# Minibinder against the Ubiquitin Mut7-C domain-containing protein (Bacteria)

Target sequence: MAKQTRIFLYGSLRPDIAQESMREYLQQNPLPLTDLLKRLPVRAERVQLVMVNHKAVPFDYAVCPGDRVALFPREYMIFADWKNFRS

Starting binder sequence: HEELREILRRLIERFQELIGPEDQGKARFLFRLERRYAGSIRGMVMVARVFLRIITEVVKKMEDGSKKDQLSVVIFQLQRLLPFLEQVDRNQ

A model of the two together, with the target as the first chain:
């Protein structure tokens, strides 16, 4: 069943200076994040973190119809410069 | 030590910026803990654990929206910081 997947772009990922940038996508089947990103006016290399339903996911995650997707650039990471930091 | 302490303090600052007036007492409490205890790695571990508990409870009750999204990023970063602090503590 098709549902509206909501995609929120934060910070420098926004196409304009608007405070909030949200896009809706009527989605019927699970779609890999990599394919979803191709449909957005963003450069994938600018996306540092993807949150789906408030949980961090890898870029090969399959977004389900109706998911809430939030895309964050590097500036939202206080220690994003710790690329070698591992838990 | 000083870089890790600053990262922890900045995460608390970010939390304070995003929460509403009803939760500001929680932020003030966390800053007090940081000032009193985060001078040592052991103290930073304790502060980070308390912070994670508090922020998780605050976020759990929030409605979906921009502030919840951004607080979830703070939780993510804290969850990555805490095991690193614990490893440093064990190696002392």
């Amino acid at each position: 069943m098709a549902k509206q997947t909501r995609i929120f772009l934060y910070g420098s990922l926004r196409p304009d200076i608007a405070q909030e940038s949200m896009r809706e996508y009527l989605q019927q089947n699970p779609l890999p994040l990599t394919d979803l990103l191709k449909r957005l006016p963003v450069r994938a290399e600018r996306v540092q973190l993807v949150m789906v339903n408030h949980k961090a996911v890898p870029f090969d995650y399959a977004v389900c119809p109706g998911d809430r997707v939030a895309l964050f650039p590097r500036e939202y990471m206080i220690f994003a410069d710790w690329k070698n930091f591992r838990s | 030590h000083e870089e890790l302490r600053e990262i922890l303090r900045r995460l608390i600052e970010r939390f304070q910026e995003l929460i509403g007036p009803e939760d500001q007492g929680k932020a003030r409490f966390l800053f007090r803990l940081e000032r009193r205890y985060a001078g040592s790695i052991r103290g930073m571990v304790m502060v980070a654990r308390v912070f994670l508990r508090i922020i998780t409870e605050v976020v759990k009750k929030m409605e979906d929206g921009s502030k919840k999204d951004q607080l979830s990023v703070v939780i993510f970063q804290l969850q990555r910081l805490l095991p690193f602090l614990e490893q440093v503590d064990r190696n002392q």

Everything said here about binding is a plausible estimate from a model that predicts structures; none of it was measured in an experiment.

## The I78–F79 loop and the L49 strand

Round 1 made the substitution I7T. I7 sits on the binder's helix 1, where its greasy side chain rested against the target's F79, a loop residue. The change is computed to be neutral, so the best design so far kept I7. T7 still reached F79. Threonine is smaller and more polar than isoleucine, but it has enough carbon surface to touch an aromatic ring, which may be why little changed.

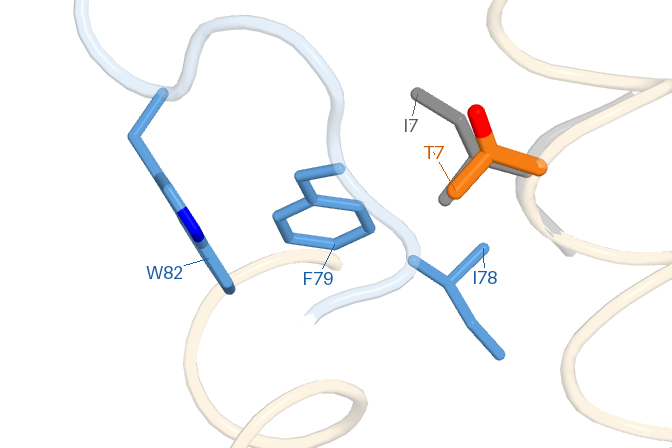
Close-up of I7T, with the old side chain in gray, the new one in orange and the target's I78, F79 and W82 in blue. Throughout, dashed lines are the polar contacts of just the one model drawn; the text goes by what most predictions agree on, which may be fewer bonds.

Round 2 moved to helix 4 with F76L. The binder's F76 lay against the target's L49, on a strand, and A56, in a loop. The substitution is predicted to impair binding severely, and F76 stayed. L76 kept both contacts and added the target's M51, while the binder's R14 gained one with I78. The contact list therefore doesn't explain the loss; the smaller, non-aromatic side chain may simply fill this patch less well.

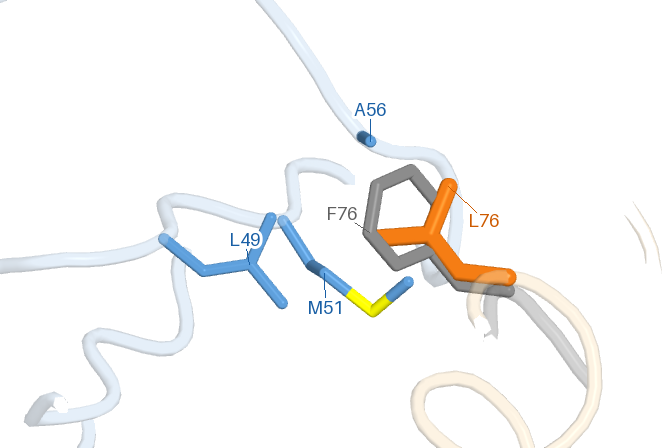
Close-up of F76L beside the target's L49, M51 and A56.

Round 3 tried R10H on helix 1. R10 is a long, positively charged residue whose side chain lay along the target's I78. With histidine there, the design is expected to be a weaker binder, and R10 was retained. H10 still touched I78, so the contacts don't account for the drop. Histidine is shorter and carries less positive charge, and either difference could matter.

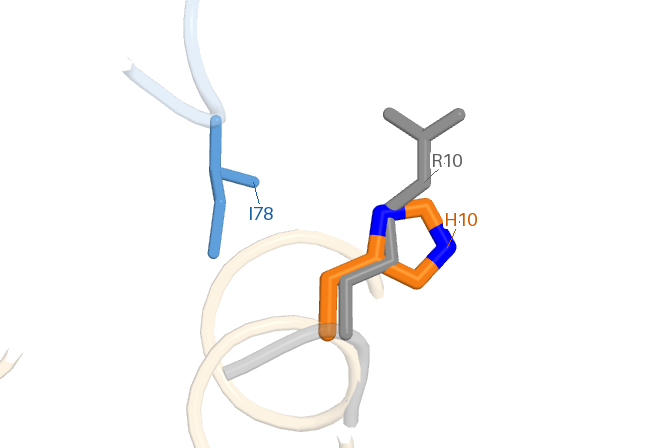
Close-up of R10H beside the target's I78.

## The end of helix 4

Round 4 introduced L81F. L81, near the end of the binder's helix 4, made only marginal contact with the target's F79, W82 and F85. The substitution is predicted to improve binding, and F81 was carried forward in the new best design so far. Oddly, F81 itself showed no lasting contact in this model, though the binder's Q77 gained a hydrogen bond to the backbone of F79. A larger aromatic side chain may suit a neighborhood with three aromatic target residues, but the contacts alone don't prove it.

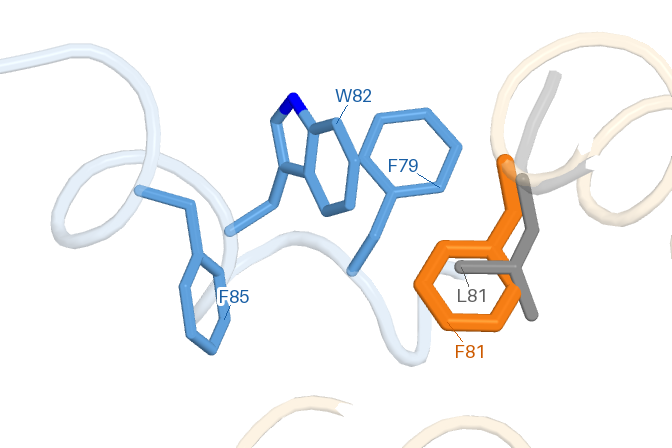
Close-up of L81F beside the target's F79, W82 and F85.

Round 5 tested I7T alongside F81. In this background, I7 leaned on the target's W82 rather than F79. The computed effect was again negligible, and I7 stayed. T7 settled against F79. Both side chains are modest in size and can find an aromatic partner here, which may explain why the swap costs so little.

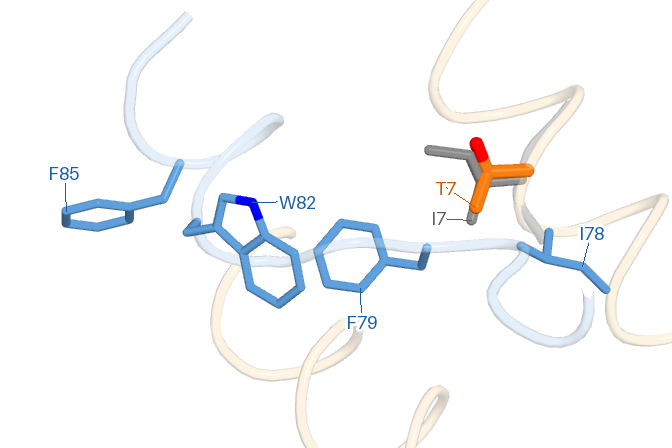
Close-up of I7T in the design carrying F81, beside the target's I78, F79, W82 and F85.

## Around I78, H54 and W82

Round 6 made the substitution L11W on helix 1. The binder's L11 is a mid-sized hydrophobic residue that sat against the target's I78. Tryptophan is predicted to destabilize the complex badly, so L11 remained. W11 touched both I78 and F79, but Q77 lost its hydrogen bond to the backbone of Y76. The much bulkier ring system probably disturbed its surroundings more than its extra contact could repay.

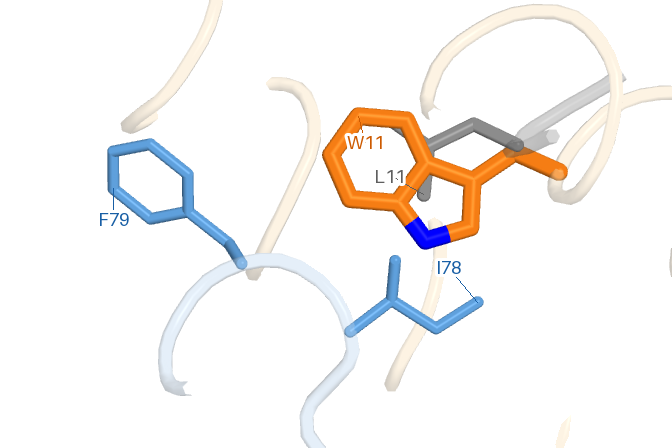
Close-up of L11W beside the target's I78 and F79.

Round 7 put a tryptophan on helix 4 with S72W. S72 is small and polar, and it met the target's H54, a loop residue. The substitution is computed to be strongly unfavorable, and serine was kept. W72 reached M51 as well as H54, while the neighboring D69 lost its contact with the target's A70. The likely reason is size: there seems to be little room for a large side chain between the helix and this part of the target.

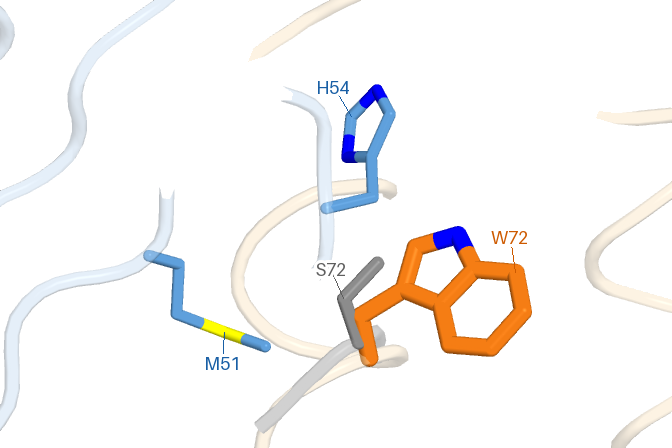
Close-up of S72W beside the target's M51 and H54.

Round 8 returned to helix 1 with L4N. L4, close to the start of the binder, only grazed the target's W82. Asparagine is expected to make a stronger binder, and N4 joined F81 in the best design so far. N4 had no lasting contact with the target, so the contacts don't explain the gain. Since leucine contributed little there, a polar residue may suit the position better if it faces water.

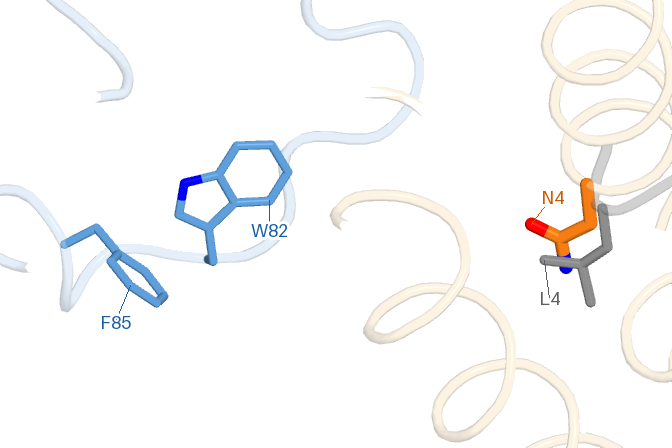
Close-up of L4N beside the target's W82 and F85.

## F79 and L49 with N4 and F81 in place

Round 9 placed I7T in the design with N4 and F81. I7 was touching the target's F79 once more. The model saw no meaningful difference, and I7 was left in place. T7 held the same contact, although the binder's Q70 lost one with F72. As before, a small side chain with some carbon surface appears to be sufficient.

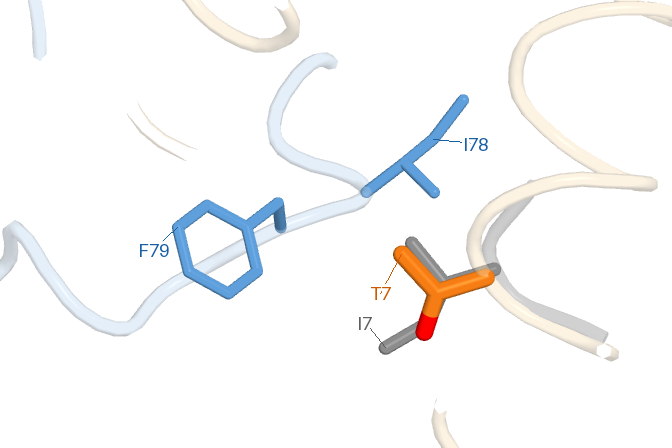
Close-up of I7T in the design carrying N4 and F81, beside the target's I78 and F79.

Round 10 repeated F76L in the new background. Here F76 touched more of the target than at the start: L49 and A56, plus the aromatic residues W82 and F85. Leucine is predicted to impair binding, and F76 stayed. L76 kept L49 and A56 but lost W82 and F85, and Q70 lost F72. The shorter, non-aromatic side chain probably can't cover the whole patch.

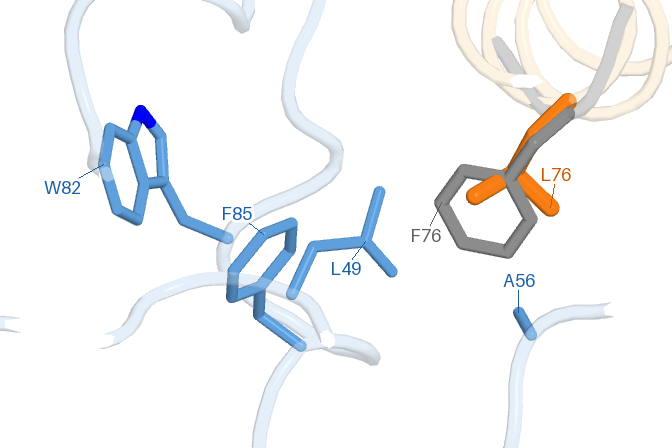
Close-up of F76L in the design carrying N4 and F81, beside the target's L49, A56, W82 and F85.

## Position 81 and the target's F79

Round 11 made the substitution F81E. By this stage the binder's F81 rested on the target's F79, ring near ring. Glutamate is computed to be highly unfavorable, and F81 was kept. E81 touched W82 instead of F79, R14 lost I78, and Q77 lost its hydrogen bonds to the backbone of Y76 and I78. A negative charge is a poor match for a greasy, aromatic surface, which is the simplest explanation.

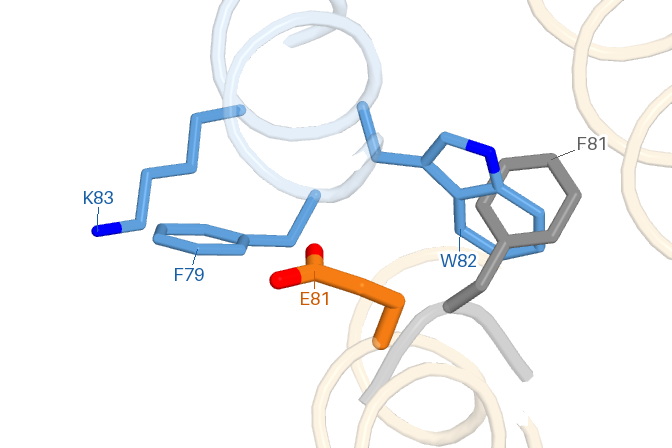
Close-up of F81E beside the target's F79, W82 and K83.

Round 12 offered a hydrophobic alternative, F81M, at the same contact with F79. This version is expected to be a weaker binder, so phenylalanine remained. M81 shifted to the target's F85. Q77 picked up F79, but F84 lost it, R14 lost I78 and Q70 lost F72. Methionine is hydrophobic but not aromatic, so greasiness alone doesn't seem to be enough.

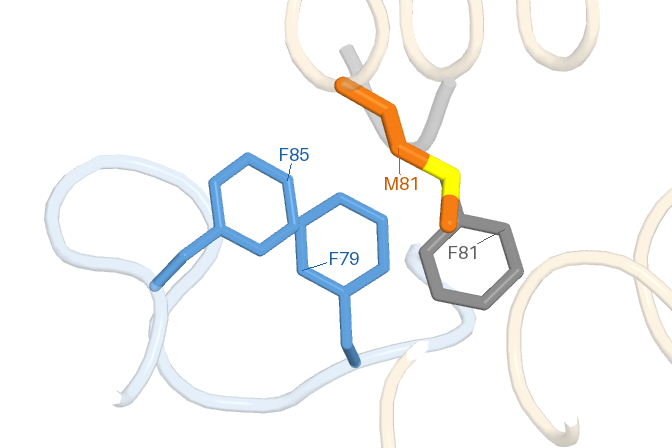
Close-up of F81M beside the target's F79 and F85.

Round 13 was F81L, which restored the starting residue while N4 stayed in place. F81 was still against the target's F79. The reversal is predicted to destabilize the complex, and F81 was retained. L81 did touch F79, and Q77 gained contact with it while F84 lost it. With the main contact preserved, the likeliest difference is the smaller, non-aromatic side chain.

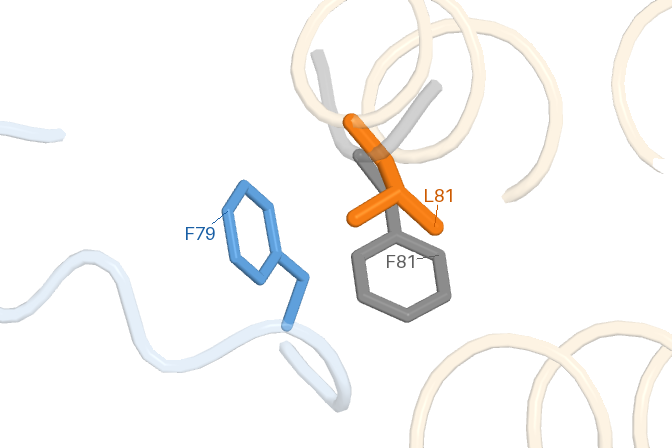
Close-up of F81L beside the target's F79.

## The L49–A56 patch and the 76–79 loop

Round 14 tested a charged residue with F76K. F76 was covering the target's L49, A56, W82 and F85. Lysine is predicted to impair binding, and F76 stayed. K76 kept L49 and A56 but not the two aromatic residues, while S72 gained a hydrogen bond to the backbone of H54. That bond evidently didn't compensate for replacing an aromatic ring with a charged chain on a hydrophobic patch.

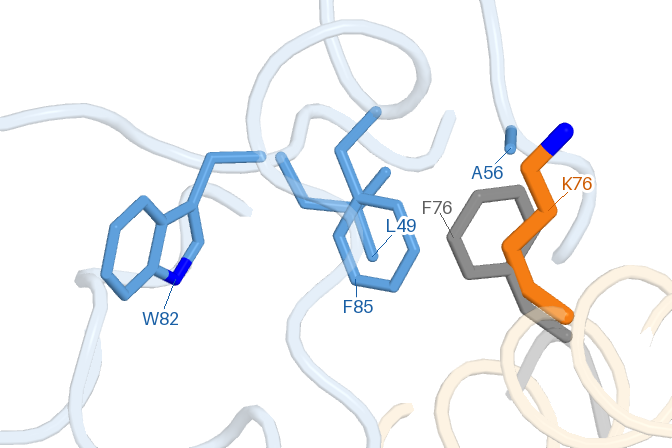
Close-up of F76K beside the target's L49, A56, W82 and F85.

Round 15 made the substitution L11Y, where L11 sat against the target's I78. Tyrosine is computed to be unfavorable, and leucine was kept. Y11 touched I78 and F79 and formed a hydrogen bond to the backbone of F79, yet R80 lost its contact with F79. As with tryptophan here, added bulk may cost more than the new contacts return.

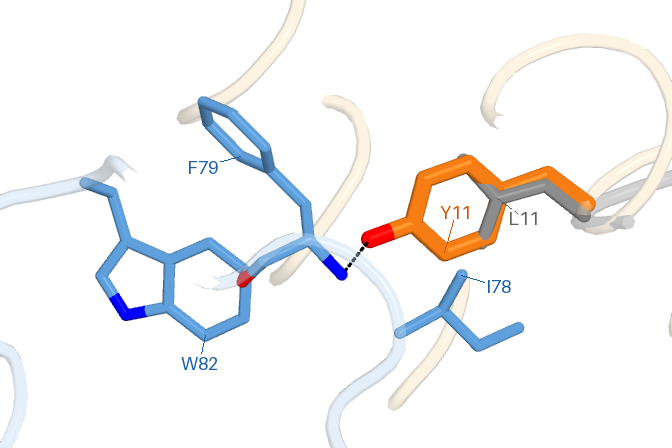
Close-up of L11Y beside the target's I78, F79 and W82.

Round 16 was Q77M on helix 4. The binder's Q77 made hydrogen bonds to the backbone of the target's Y76, I78 and F79, and also lay against M77. Methionine is expected to give a weaker binder, and Q77 remained. M77 in the binder touched the target's M77, I78 and F79, but it can't replace side-chain hydrogen bonds. Contacts from R14, Q70 and R80 were lost too. The missing polar groups are the probable cause.

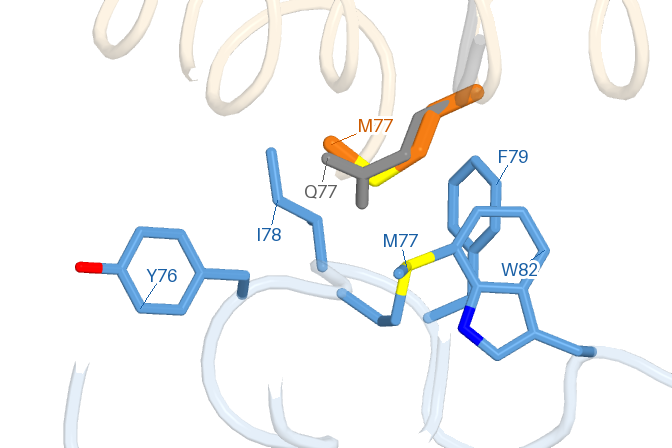
Close-up of Q77M beside the target's Y76, M77, I78, F79 and W82.

Round 17 tried F76I, with F76 still spanning L49, A56, W82 and F85. The model predicts a severe loss of binding, and phenylalanine stayed. I76 touched M51 and A56 but lost L49, W82 and F85. D69 gained F72, while R14 lost I78. Isoleucine is hydrophobic but smaller and not aromatic, so it probably leaves much of the patch uncovered.

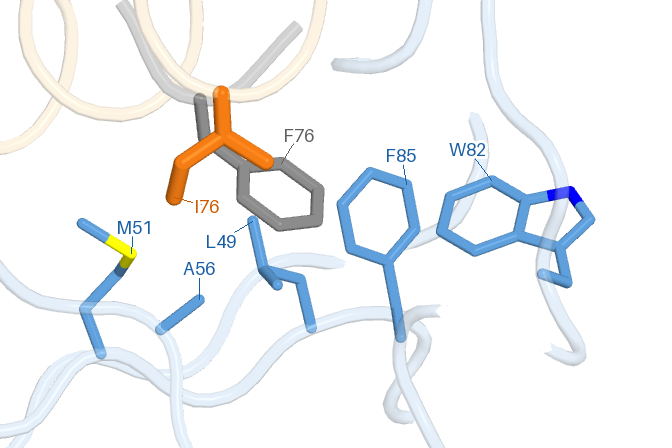
Close-up of F76I beside the target's L49, M51, A56, W82 and F85.

## The H54 and I78 edges

Round 18 made the substitution S72Q, a polar change where S72 met the target's H54. It is predicted to destabilize the complex strongly, and serine was kept. Q72 reached M51 and H54, and D69 lost A70, the same pattern seen with tryptophan. Because glutamine is polar, the shared problem is more likely to be size than greasiness.

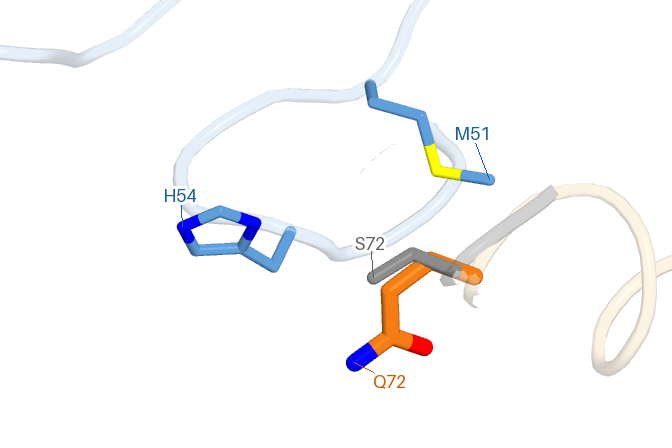
Close-up of S72Q beside the target's M51 and H54.

Round 19 was R14K on helix 1, where R14 lay along the target's I78. The computed change was negligible, and R14 stayed in the best design so far. K14 made only slight contact with I78. Lysine keeps the positive charge and a long chain, which may be why the swap was tolerated.

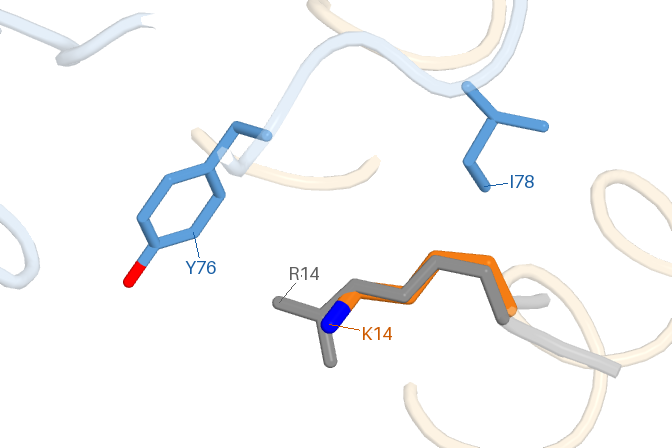
Close-up of R14K beside the target's Y76 and I78.

## The final design

The best design overall carries L4N and L81F, and it is predicted to bind far better than the starting binder.

Final binder sequence: HEENREILRRLIERFQELIGPEDQGKARFLFRLERRYAGSIRGMVMVARVFLRIITEVVKKMEDGSKKDQLSVVIFQLQRFLPFLEQVDRNQ

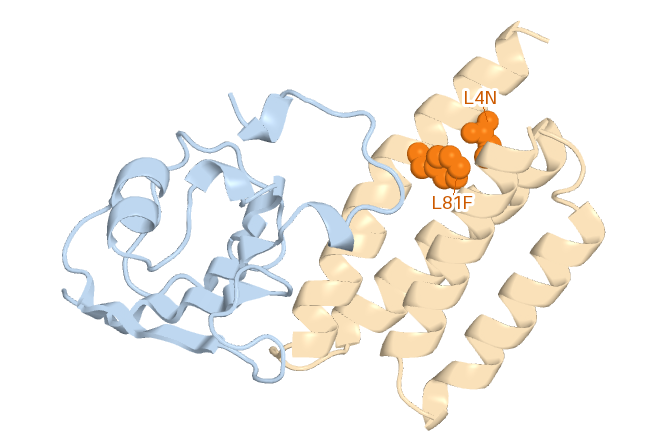
The whole final complex, with the target in pale blue, the binder in pale orange and the side chains that differ from the start as orange spheres.

## What this target wants from a binder

Helix 4 carries most of the predicted interface. At position 76, the predictions favor phenylalanine over the target's L49, A56, W82 and F85; leucine, isoleucine and lysine all fared worse. Position 81 also favors phenylalanine, near F79. Leucine and methionine were weaker there, and negatively charged glutamate was much weaker.

Position 77 favors glutamine, whose side chain can hydrogen-bond to the backbone of the 76–79 loop; a hydrophobic replacement of similar length lost that. Position 72, beside H54, favors a small residue such as serine, and both larger side chains tried were strongly unfavorable.

Helix 1 is more mixed. Position 11 favors leucine over bulky aromatics, even when those gain contacts. Position 7 accepts isoleucine or threonine, and position 14 accepts arginine or lysine. Arginine is preferred to histidine at position 10, and asparagine to leucine at position 4, though the contacts explain neither preference.

The binder's D69 is modelled in a salt bridge with the target's R68 and hydrogen bonds to Y10 and H54. It was never varied, so its importance is plausible but untested. Overall, the predictions favor aromatic side chains over the hydrophobic patch, hydrogen-bonding groups facing the loop backbone and small residues where space is tight. They also warn that gaining a contact doesn't guarantee a better design.